# Side-chain changes in a minibinder against a MerR family transcriptional regulator

The starting design was a 75-residue, three-helix minibinder, modelled with its first helix lying against a largely helical surface of a MerR family transcriptional regulator.

Target sequence: MRIGELAQASAVSRDTLRFYEQRGLIAAQRSANGYRDYPPEMVQLVLYIKTAQRLGFTLGEIGDSVAALWNAPDPDNAVAQLLRDKLQLIETRMRELDALRQELQLRLGQACPLNP

Starting binder sequence: SLEERRRQALLQFKYPAVAALLVIAMMKKDDEKAEKAIGRARKLISKLAPGARRFRSRELSELIRYYEEKRRARQ

Predicted structure:
Amino acid sequence: MRIGELAQASAVSRDTLRFYEQRGLIAAQRSANGYRDYPPEMVQLVLYIKTAQRLGFTLGEIGDSVAALWNAPDPDNAVAQLLRDKLQLIETRMRELDALRQELQLRLGQACPLNP
Amino acid sequence: SLEERRRQALLQFKYPAVAALLVIAMMKKDDEKAEKAIGRARKLISKLAPGARRFRSRELSELIRYYEEKRRARQ
């Protein structure tokens, strides 16, 4: 299928698909006319990438997840571990952002001594 | 409930992840890896309650059937 058909079937933009291809997550074949041609089963791979991005995975993390899932003896445990690792990263970042927020609030309080 | 939301999120990720493995094996024409991905997909489907299988595994089951038809046509 051509890129427009893949975009329709997977409910993502053509620009999104080009970005996935630039990052090495999907691959087109060239037709005799030079068009990008995608196998129909590519829709399922794009849906995986889209789902993982909605959960906050970066494209680099999504690429790593494929290798991890391939090598795992139990896919249920492997998927759960990917999600636990992502949750831990998110929780760490939330703590860091909250510390920064508190520092900014403190500095604003010091900058306005009339507001106790 | 929070446990049900966690369960839903896990299920929404598992099926696309396993489908992606099968697609990658199909693109590489690697039948050994495709059979491994199918085995993992069937194991995941078998863990579903019977009522849930129809709605949460349909696309994965159809992809397995599609691969098996294409493989048979190559022989």
């Amino acid at each position: 299928m051509r890129i427009g058909e893949l975009a329709q079937a997977s409910a993502v933009s053509r620009d999104t698909l080009r970005f996935y291809e630039q990052r090495g997550l999907i691959a087109a074949q060239r037709s005799a006319n030079g068009y990008r041609d995608y196998p129909p089963e590519m829709v399922q791979l794009v849906l995986y990438i889209k789902t993982a991005q909605r959960l906050g995975f970066t494209l680099g993390e999504i690429g790593d997840s494929v290798a991890a899932l391939w090598n795992a003896p139990d896919p249920d445990n492997a998927v759960a571990q990917l999600l636990r690792d992502k949750l831990q990263l998110i929780e760490t970042r939330m703590r860091e952002l909250d510390a920064l927020r508190q520092e900014l609030q403190l500095r604003l309080g010091q900058a306005c001594p009339l507001n106790p | 409930s929070l446990e049900e939301r966690r369960r839903q999120a896990l299920l929404q990720f598992k099926y696309p992840a396993v489908a992606a493995l099968l697609v990658i094996a199909m693109m590489k024409k690697d039948d050994e890896k495709a059979e491994k991905a199918i085995g993992r997909a069937r194991k995941l489907i078998s863990k579903l309650a019977p009522g849930a299988r129809r709605f949460r595994s349909r696309e994965l089951s159809e992809l397995i059937r599609y691969y098996e038809e294409k493989r048979r046509a190559r022989q």

Along binder helix 1, F13 lay among target Y48, A52, L55, V79 and L83, while A17, A20, L21 and I24 covered a surface formed by target L45, Y48, V66, L69 and W70. Binder K14 paired with target D76. Helix 2 reached the target around W70, P75 and D76, and helix 3 met target E41.

Neither structures nor effects on binding were measured: each effect was computed from a structure prediction model's assessment of the interface. Each variant was compared with its parent, the best design so far, and replaced it only if predicted binding improved.

## 1. A17I

Binder A17, which rested against target Y48 from helix 1, was changed to isoleucine. Predicted binding was reduced. The variant could not be placed reliably on the target, so its contacts were unknown, but a branched side chain may have been too bulky for the space beside the tyrosine ring.

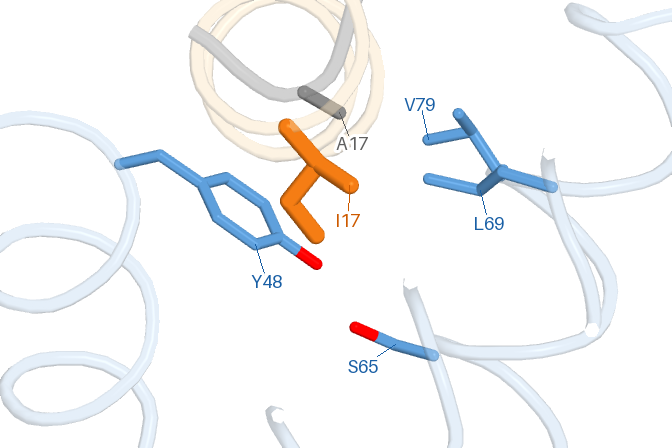
A17I laid onto the parent's pose, with the old side chain in gray, the new one in orange and target Y48, S65, L69 and V79 in blue. Dashes in these pictures mark polar contacts in a single prediction; the text counts only contacts that most of the models share.

## 2. A20W

One helical turn along, tryptophan replaced binder A20, which touched target L45 and Y48. The calculation disfavored this variant. No dependable arrangement of the complex emerged. Alanine lets helices approach closely, and a large indole ring would plausibly hold them apart.

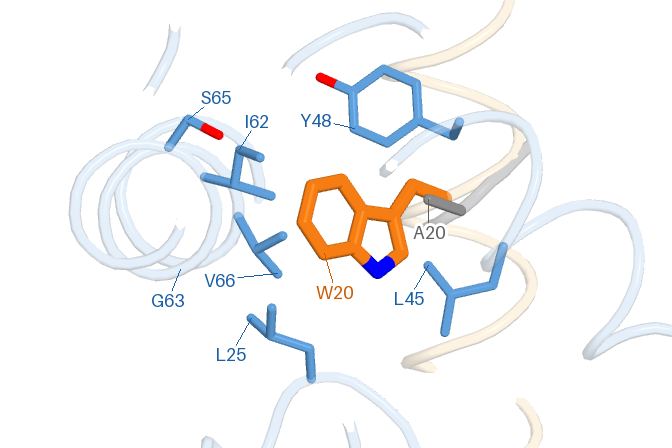
A20W with nearby target residues, including L45, Y48, I62 and V66.

## 3. V23R

Binder V23, on helix 1 against target E41 and L45, became arginine. The change reduced predicted binding and left the binding geometry uncertain. Arginine could in principle pair with the glutamate, but any such benefit may have been outweighed by losing a compact nonpolar partner for the leucine.

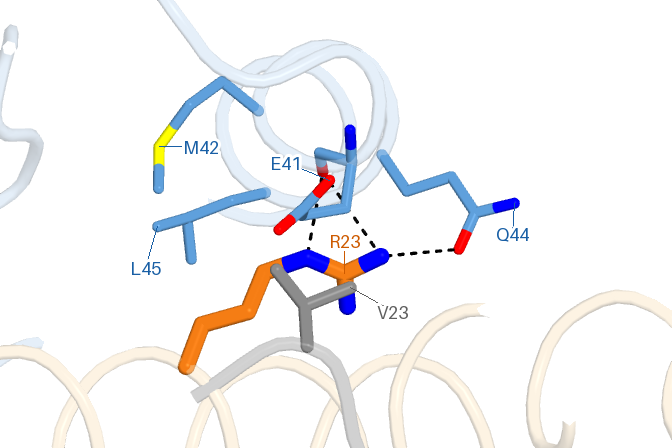
V23R beside target E41, M42, Q44 and L45.

## 4. F13K

Lysine was substituted for binder F13, whose ring projected from helix 1 among target Y48, A52, L55, V79 and L83. Predicted binding fell. Although the resulting model was too uncertain to interpret, exchanging an aromatic ring for a charge in such hydrophobic surroundings would probably cost both packing and hydration.

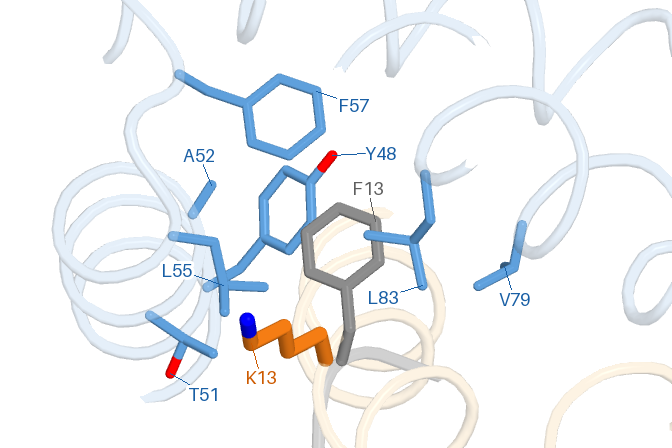
F13K laid onto the parent's pose, among target residues including Y48, A52, L55, V79 and L83.

## 5. K14Y

On helix 1, binder K14 formed a salt bridge with target D76 and leaned on target V79. Its replacement by tyrosine was disfavored by the calculation. New contacts could not be assigned, but a neutral ring cannot maintain the charge pair, which may account for the result.

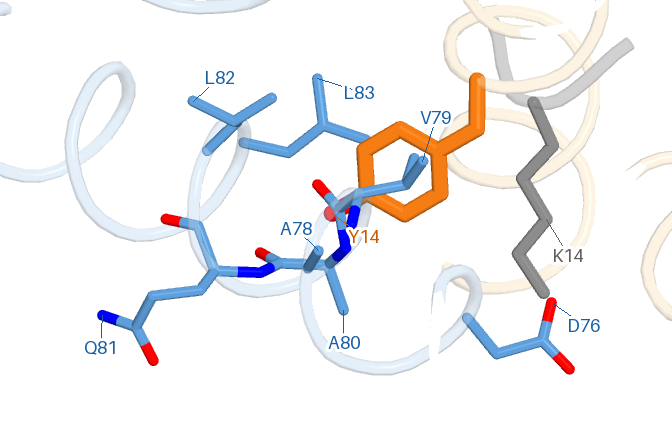
K14Y overlaid on the parent's pose, near target residues including D76, V79, A80 and L83.

## 6. V23N

Binder V23, the neighbor of target E41 and L45, was next changed to asparagine. Predicted binding was reduced, and the binder's position was poorly defined. Asparagine is close to valine in size, so loss of nonpolar character seemed a better explanation than bulk for both this result and V23R.

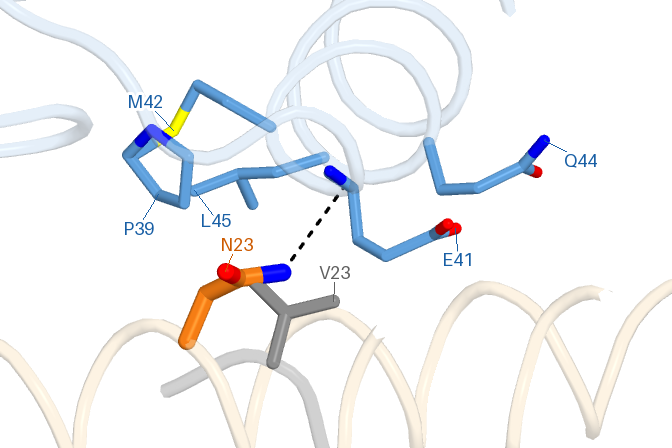
V23N with target P39, E41, M42, Q44 and L45.

## 7. A20R

Arginine took the place of binder A20 opposite target L45 and Y48. This change was disfavored in the calculation, which gave no trustworthy complex. Arginine and tryptophan differ chemically but are both large, suggesting that room was limited at this position.

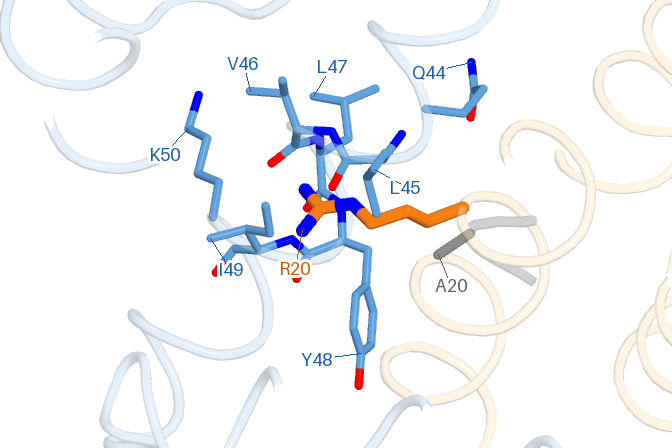
A20R laid onto the parent's pose, facing target residues including Q44, L45 and Y48.

## 8. L21E

Binder L21, which lay against target L69 and W70 from helix 1, was changed to glutamate. The variant showed reduced predicted binding. Its orientation on the target was unresolved, but a carboxylate would likely be a poor partner for two hydrophobic side chains, shedding water without gaining a countercharge.

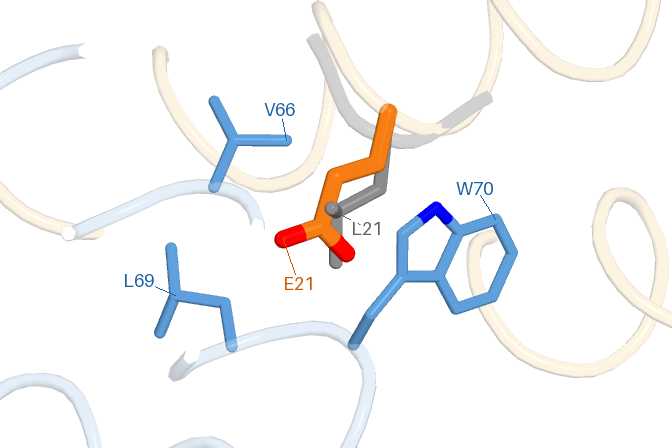
L21E overlaid on the parent's pose, beside target V66, L69 and W70.

## 9. K33Y

On helix 2, binder K33 touched target W70 and was replaced with tyrosine. Predicted binding was essentially unchanged, and the parent was kept. The model did not establish whether the two rings met. Either side chain may have served similarly here, with no evident benefit from aromatic character.

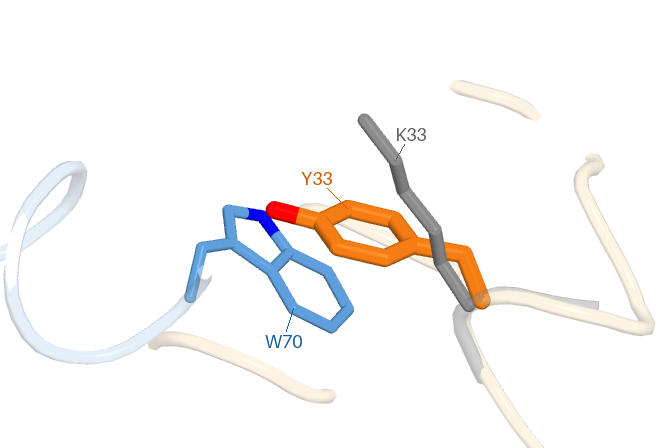
K33Y laid onto the parent's pose, next to target W70.

## 10. L63R

Binder L63, on helix 3, only grazed target E41 and Q44. Changing it to arginine reduced predicted binding. Those marginal contacts did not explain the result, and no reliable structure was obtained. The leucine may have mattered for packing within the binder itself.

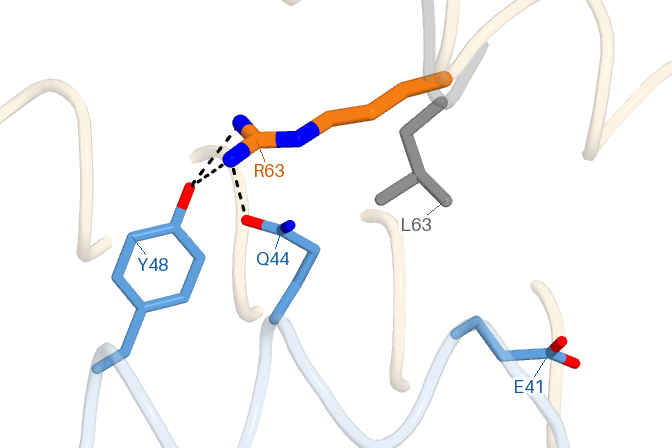
L63R near target E41, Q44 and Y48.

## 11. K14E

Glutamate reversed the charge of binder K14, which had contacted target D76 and V79. The calculation disfavored the reversal. The complex was not modelled with confidence, though repulsion from the aspartate was plausible. Together with K14Y, the result suggested that the positive charge was useful.

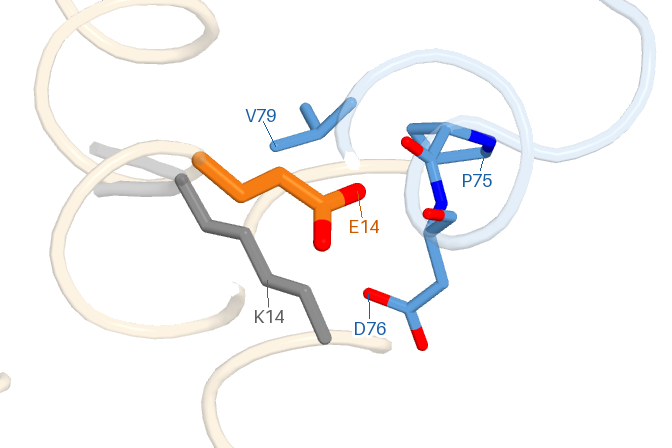
K14E overlaid on the parent's pose, with target P75, D76 and V79.

## 12. A25K

Binder A25, late in helix 1 and against target W70, became lysine. Predicted binding was lower than for the parent. Without a dependable placement the cause remained open, but a long, charged side chain may have crowded the tryptophan where a methyl group had fitted.

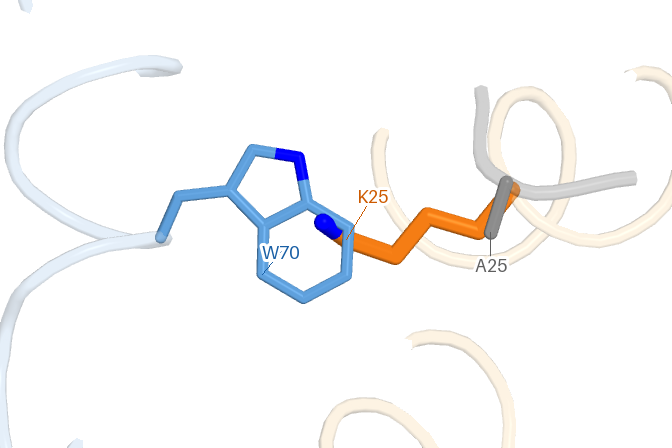
A25K laid onto the parent's pose, beside target W70.

## 13. K70T

Threonine replaced binder K70, a helix 3 residue in glancing contact with target E41. There was no appreciable change in predicted binding, so the starting design remained the parent. The variant's contacts could not be read with confidence, but the lysine probably contributed little in this background.

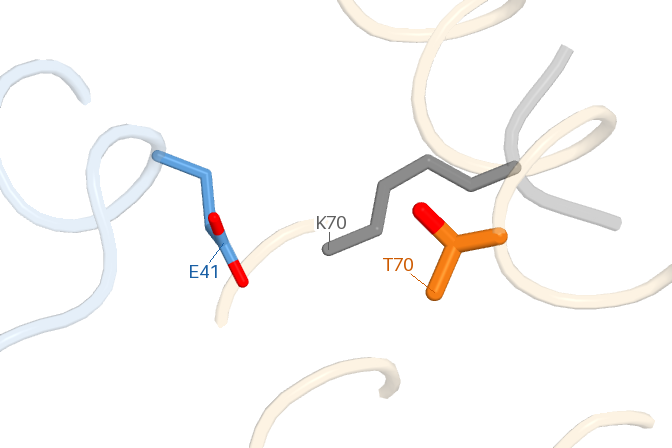
K70T near target E41.

## 14. L44A

Binder L44, on helix 2 and scarcely reaching target D76, was shortened to alanine. Predicted binding was greatly improved, and this variant became the parent.

The alanine made no persistent contact with the target, but contacts shifted along helix 1. Binder L21 now reached target P75, and binder I24 and K28 met target W70. Meanwhile, binder L10 lost target V79 and A80, and binder K14 lost target V79. The benefit therefore appeared indirect: removing bulk from helix 2 may have allowed the binder's helices to settle more favorably around the target tryptophan.

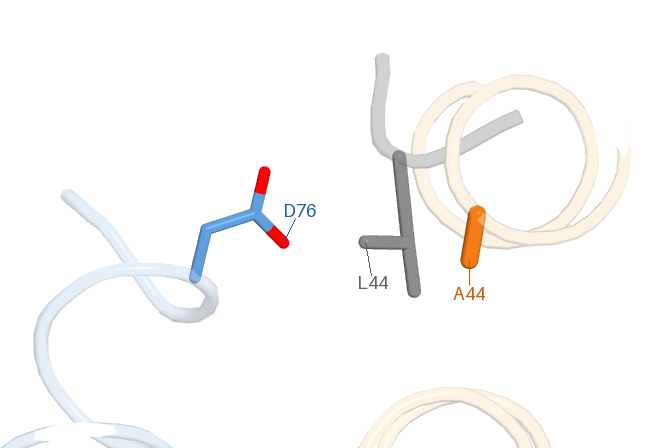
L44A with target D76.

## 15. V18F

In the L44A parent, binder V18 on helix 1 had no consistent contact with the target and was changed to phenylalanine. The calculation favored the change, which was carried forward.

The new ring lay against target P75, D76 and V79. Binder K14 regained its contact with target V79, while binder L21 gave up target P75. Phenylalanine probably spanned a gap that valine was too short to fill, covering the nonpolar surfaces of the target's proline and valine.

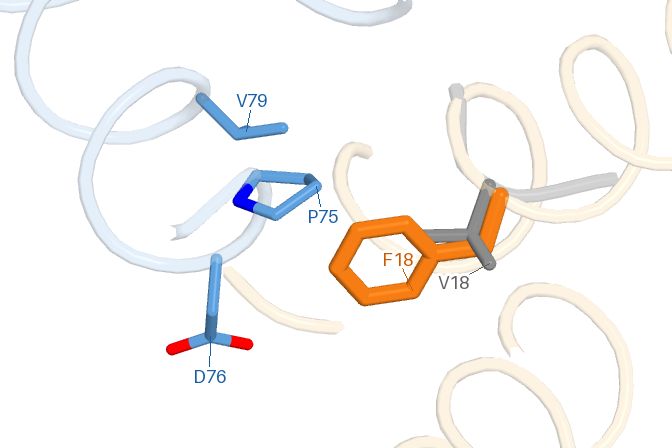
V18F beside target P75, D76 and V79.

## 16. L21Y

With L44A and V18F in place, tyrosine replaced binder L21 against target L69 and W70. Predicted binding was reduced, and leucine was retained.

Tyrosine touched the same two residues. Elsewhere, binder A20 gained contact with target L45, and binder R40 left target P75 and formed a salt bridge with target D76. These exchanges did not clearly explain the loss. Taken with L21E, the result suggested that the site suited a wholly nonpolar side chain of leucine's shape.

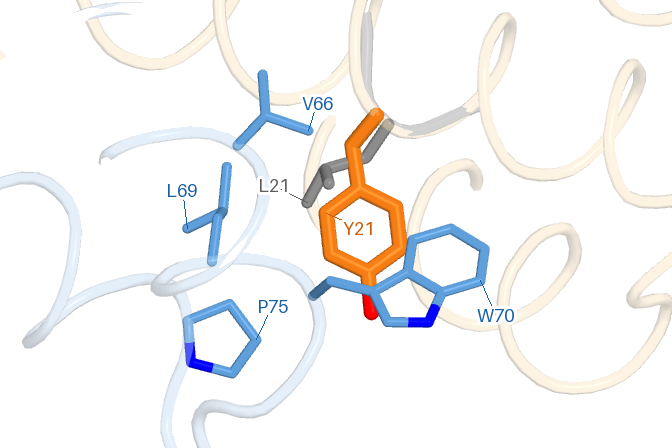
L21Y among target V66, L69, W70 and P75.

## 17. A17Q

In the same parent, binder A17, still against target Y48, was changed to glutamine. Predicted binding was sharply reduced.

The glutamine hydrogen-bonded to target Y48 and contacted target L69 and V79 as well. Binder L10 gained target L83, while binder P16 lost target Y48. The added contacts may have come at the price of forcing a polar amide into a tight, mostly hydrophobic space. Since nonpolar isoleucine had also been disfavored, size was the likeliest common factor.

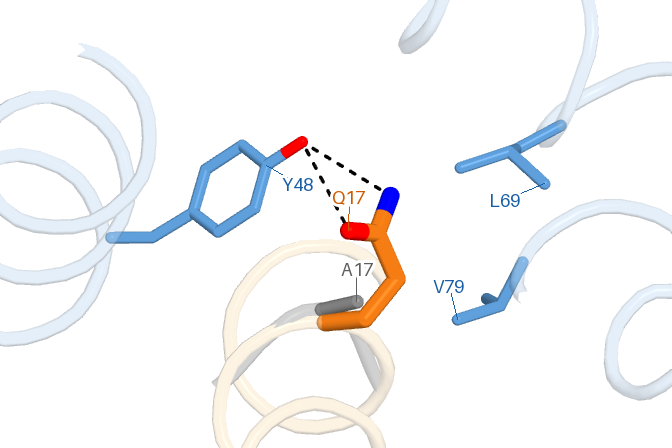
A17Q with target Y48, L69 and V79.

## 18. P16Q

Binder P16, within helix 1 and touching target Y48, was replaced with glutamine. This improved predicted binding, and the change joined L44A and V18F in the parent.

The glutamine lay against target T51 and formed a hydrogen bond with it. Binder A20 and I24 both gained contact with target L45, while binder F13 lost target A52. Proline lacks the backbone amide hydrogen needed for regular helical bonding, so its removal may have helped the helix seat itself. The variant did not separate that effect from the new hydrogen bond.

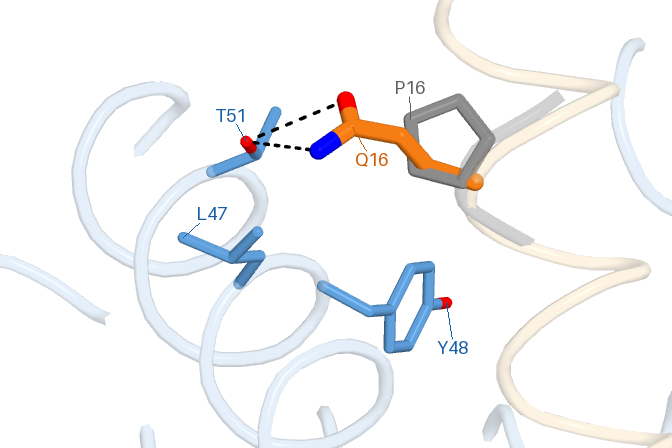
P16Q near target L47, Y48 and T51.

## 19. D30V

Binder D30, in the loop between helices 1 and 2, touched target W70 and was changed to valine. The calculation strongly disfavored the variant, and the parent was kept. No reliable binding mode remained from which to read a cause. Aspartate often stabilizes turns and the starts of helices, so valine may have disturbed the loop that arranged neighboring binder residues around the tryptophan.

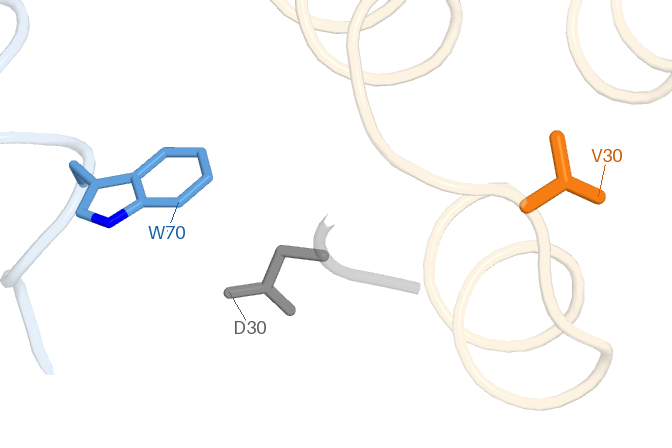
D30V laid onto the parent's pose, beside target W70.

## The best design and the target's preferences

The best design was variant 18, carrying P16Q, V18F and L44A. Its predicted binding was much improved over the start, and its interface was modelled with confidence.

Final binder sequence: SLEERRRQALLQFKYQAFAALLVIAMMKKDDEKAEKAIGRARKAISKLAPGARRFRSRELSELIRYYEEKRRARQ

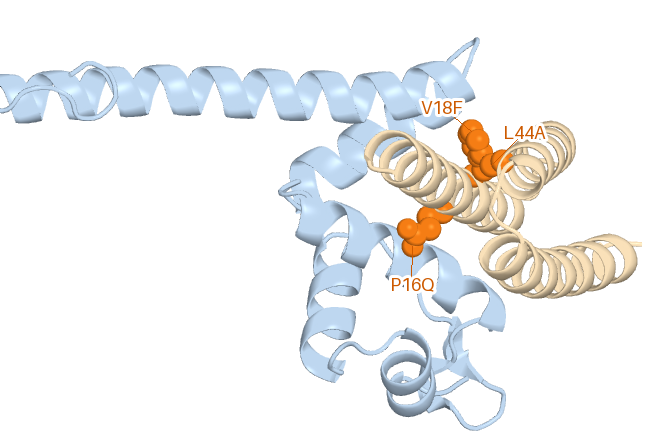
The whole final complex, with the target in pale blue, the binder in pale orange and the side chains changed by P16Q, V18F and L44A as orange spheres.

The predictions favored a largely hydrophobic face on binder helix 1, with large and small side chains in distinct places. Aromatic rings suited binder position 13, against target Y48, T51, L55, V79 and L83, and position 18, against target P75, D76 and V79. Alanine was preferred at binder positions 17 and 20, opposite target Y48, and at position 25, beside target W70. Aliphatic residues completed the face, with binder L21 on target L69 and W70, and binder V23 and the unvaried I24 on target L45.

Around this face, the calculations favored lysine at binder position 14 for target D76, glutamine at 16 for target T51, and aspartate at 30 in the loop beside target W70. Alanine was strongly preferred to leucine at binder position 44 despite making no lasting target contact. Binder positions 33 and 70 each tolerated a substitution, although only the starting background was tested, and both lysines made polar contacts in the final model.

The predictions argued against adding bulk at binder positions 17, 20 and 25, introducing polar or charged groups at 13, 21, 23 and 63, and removing the charged residues at 14 and 30. Many of those variants lacked a reliable structure, so the preferences were better supported than their explanations. Overall, a larger side chain was favored where it reached nearby target surface with matching chemistry, and disfavored where alanine already lay against the target.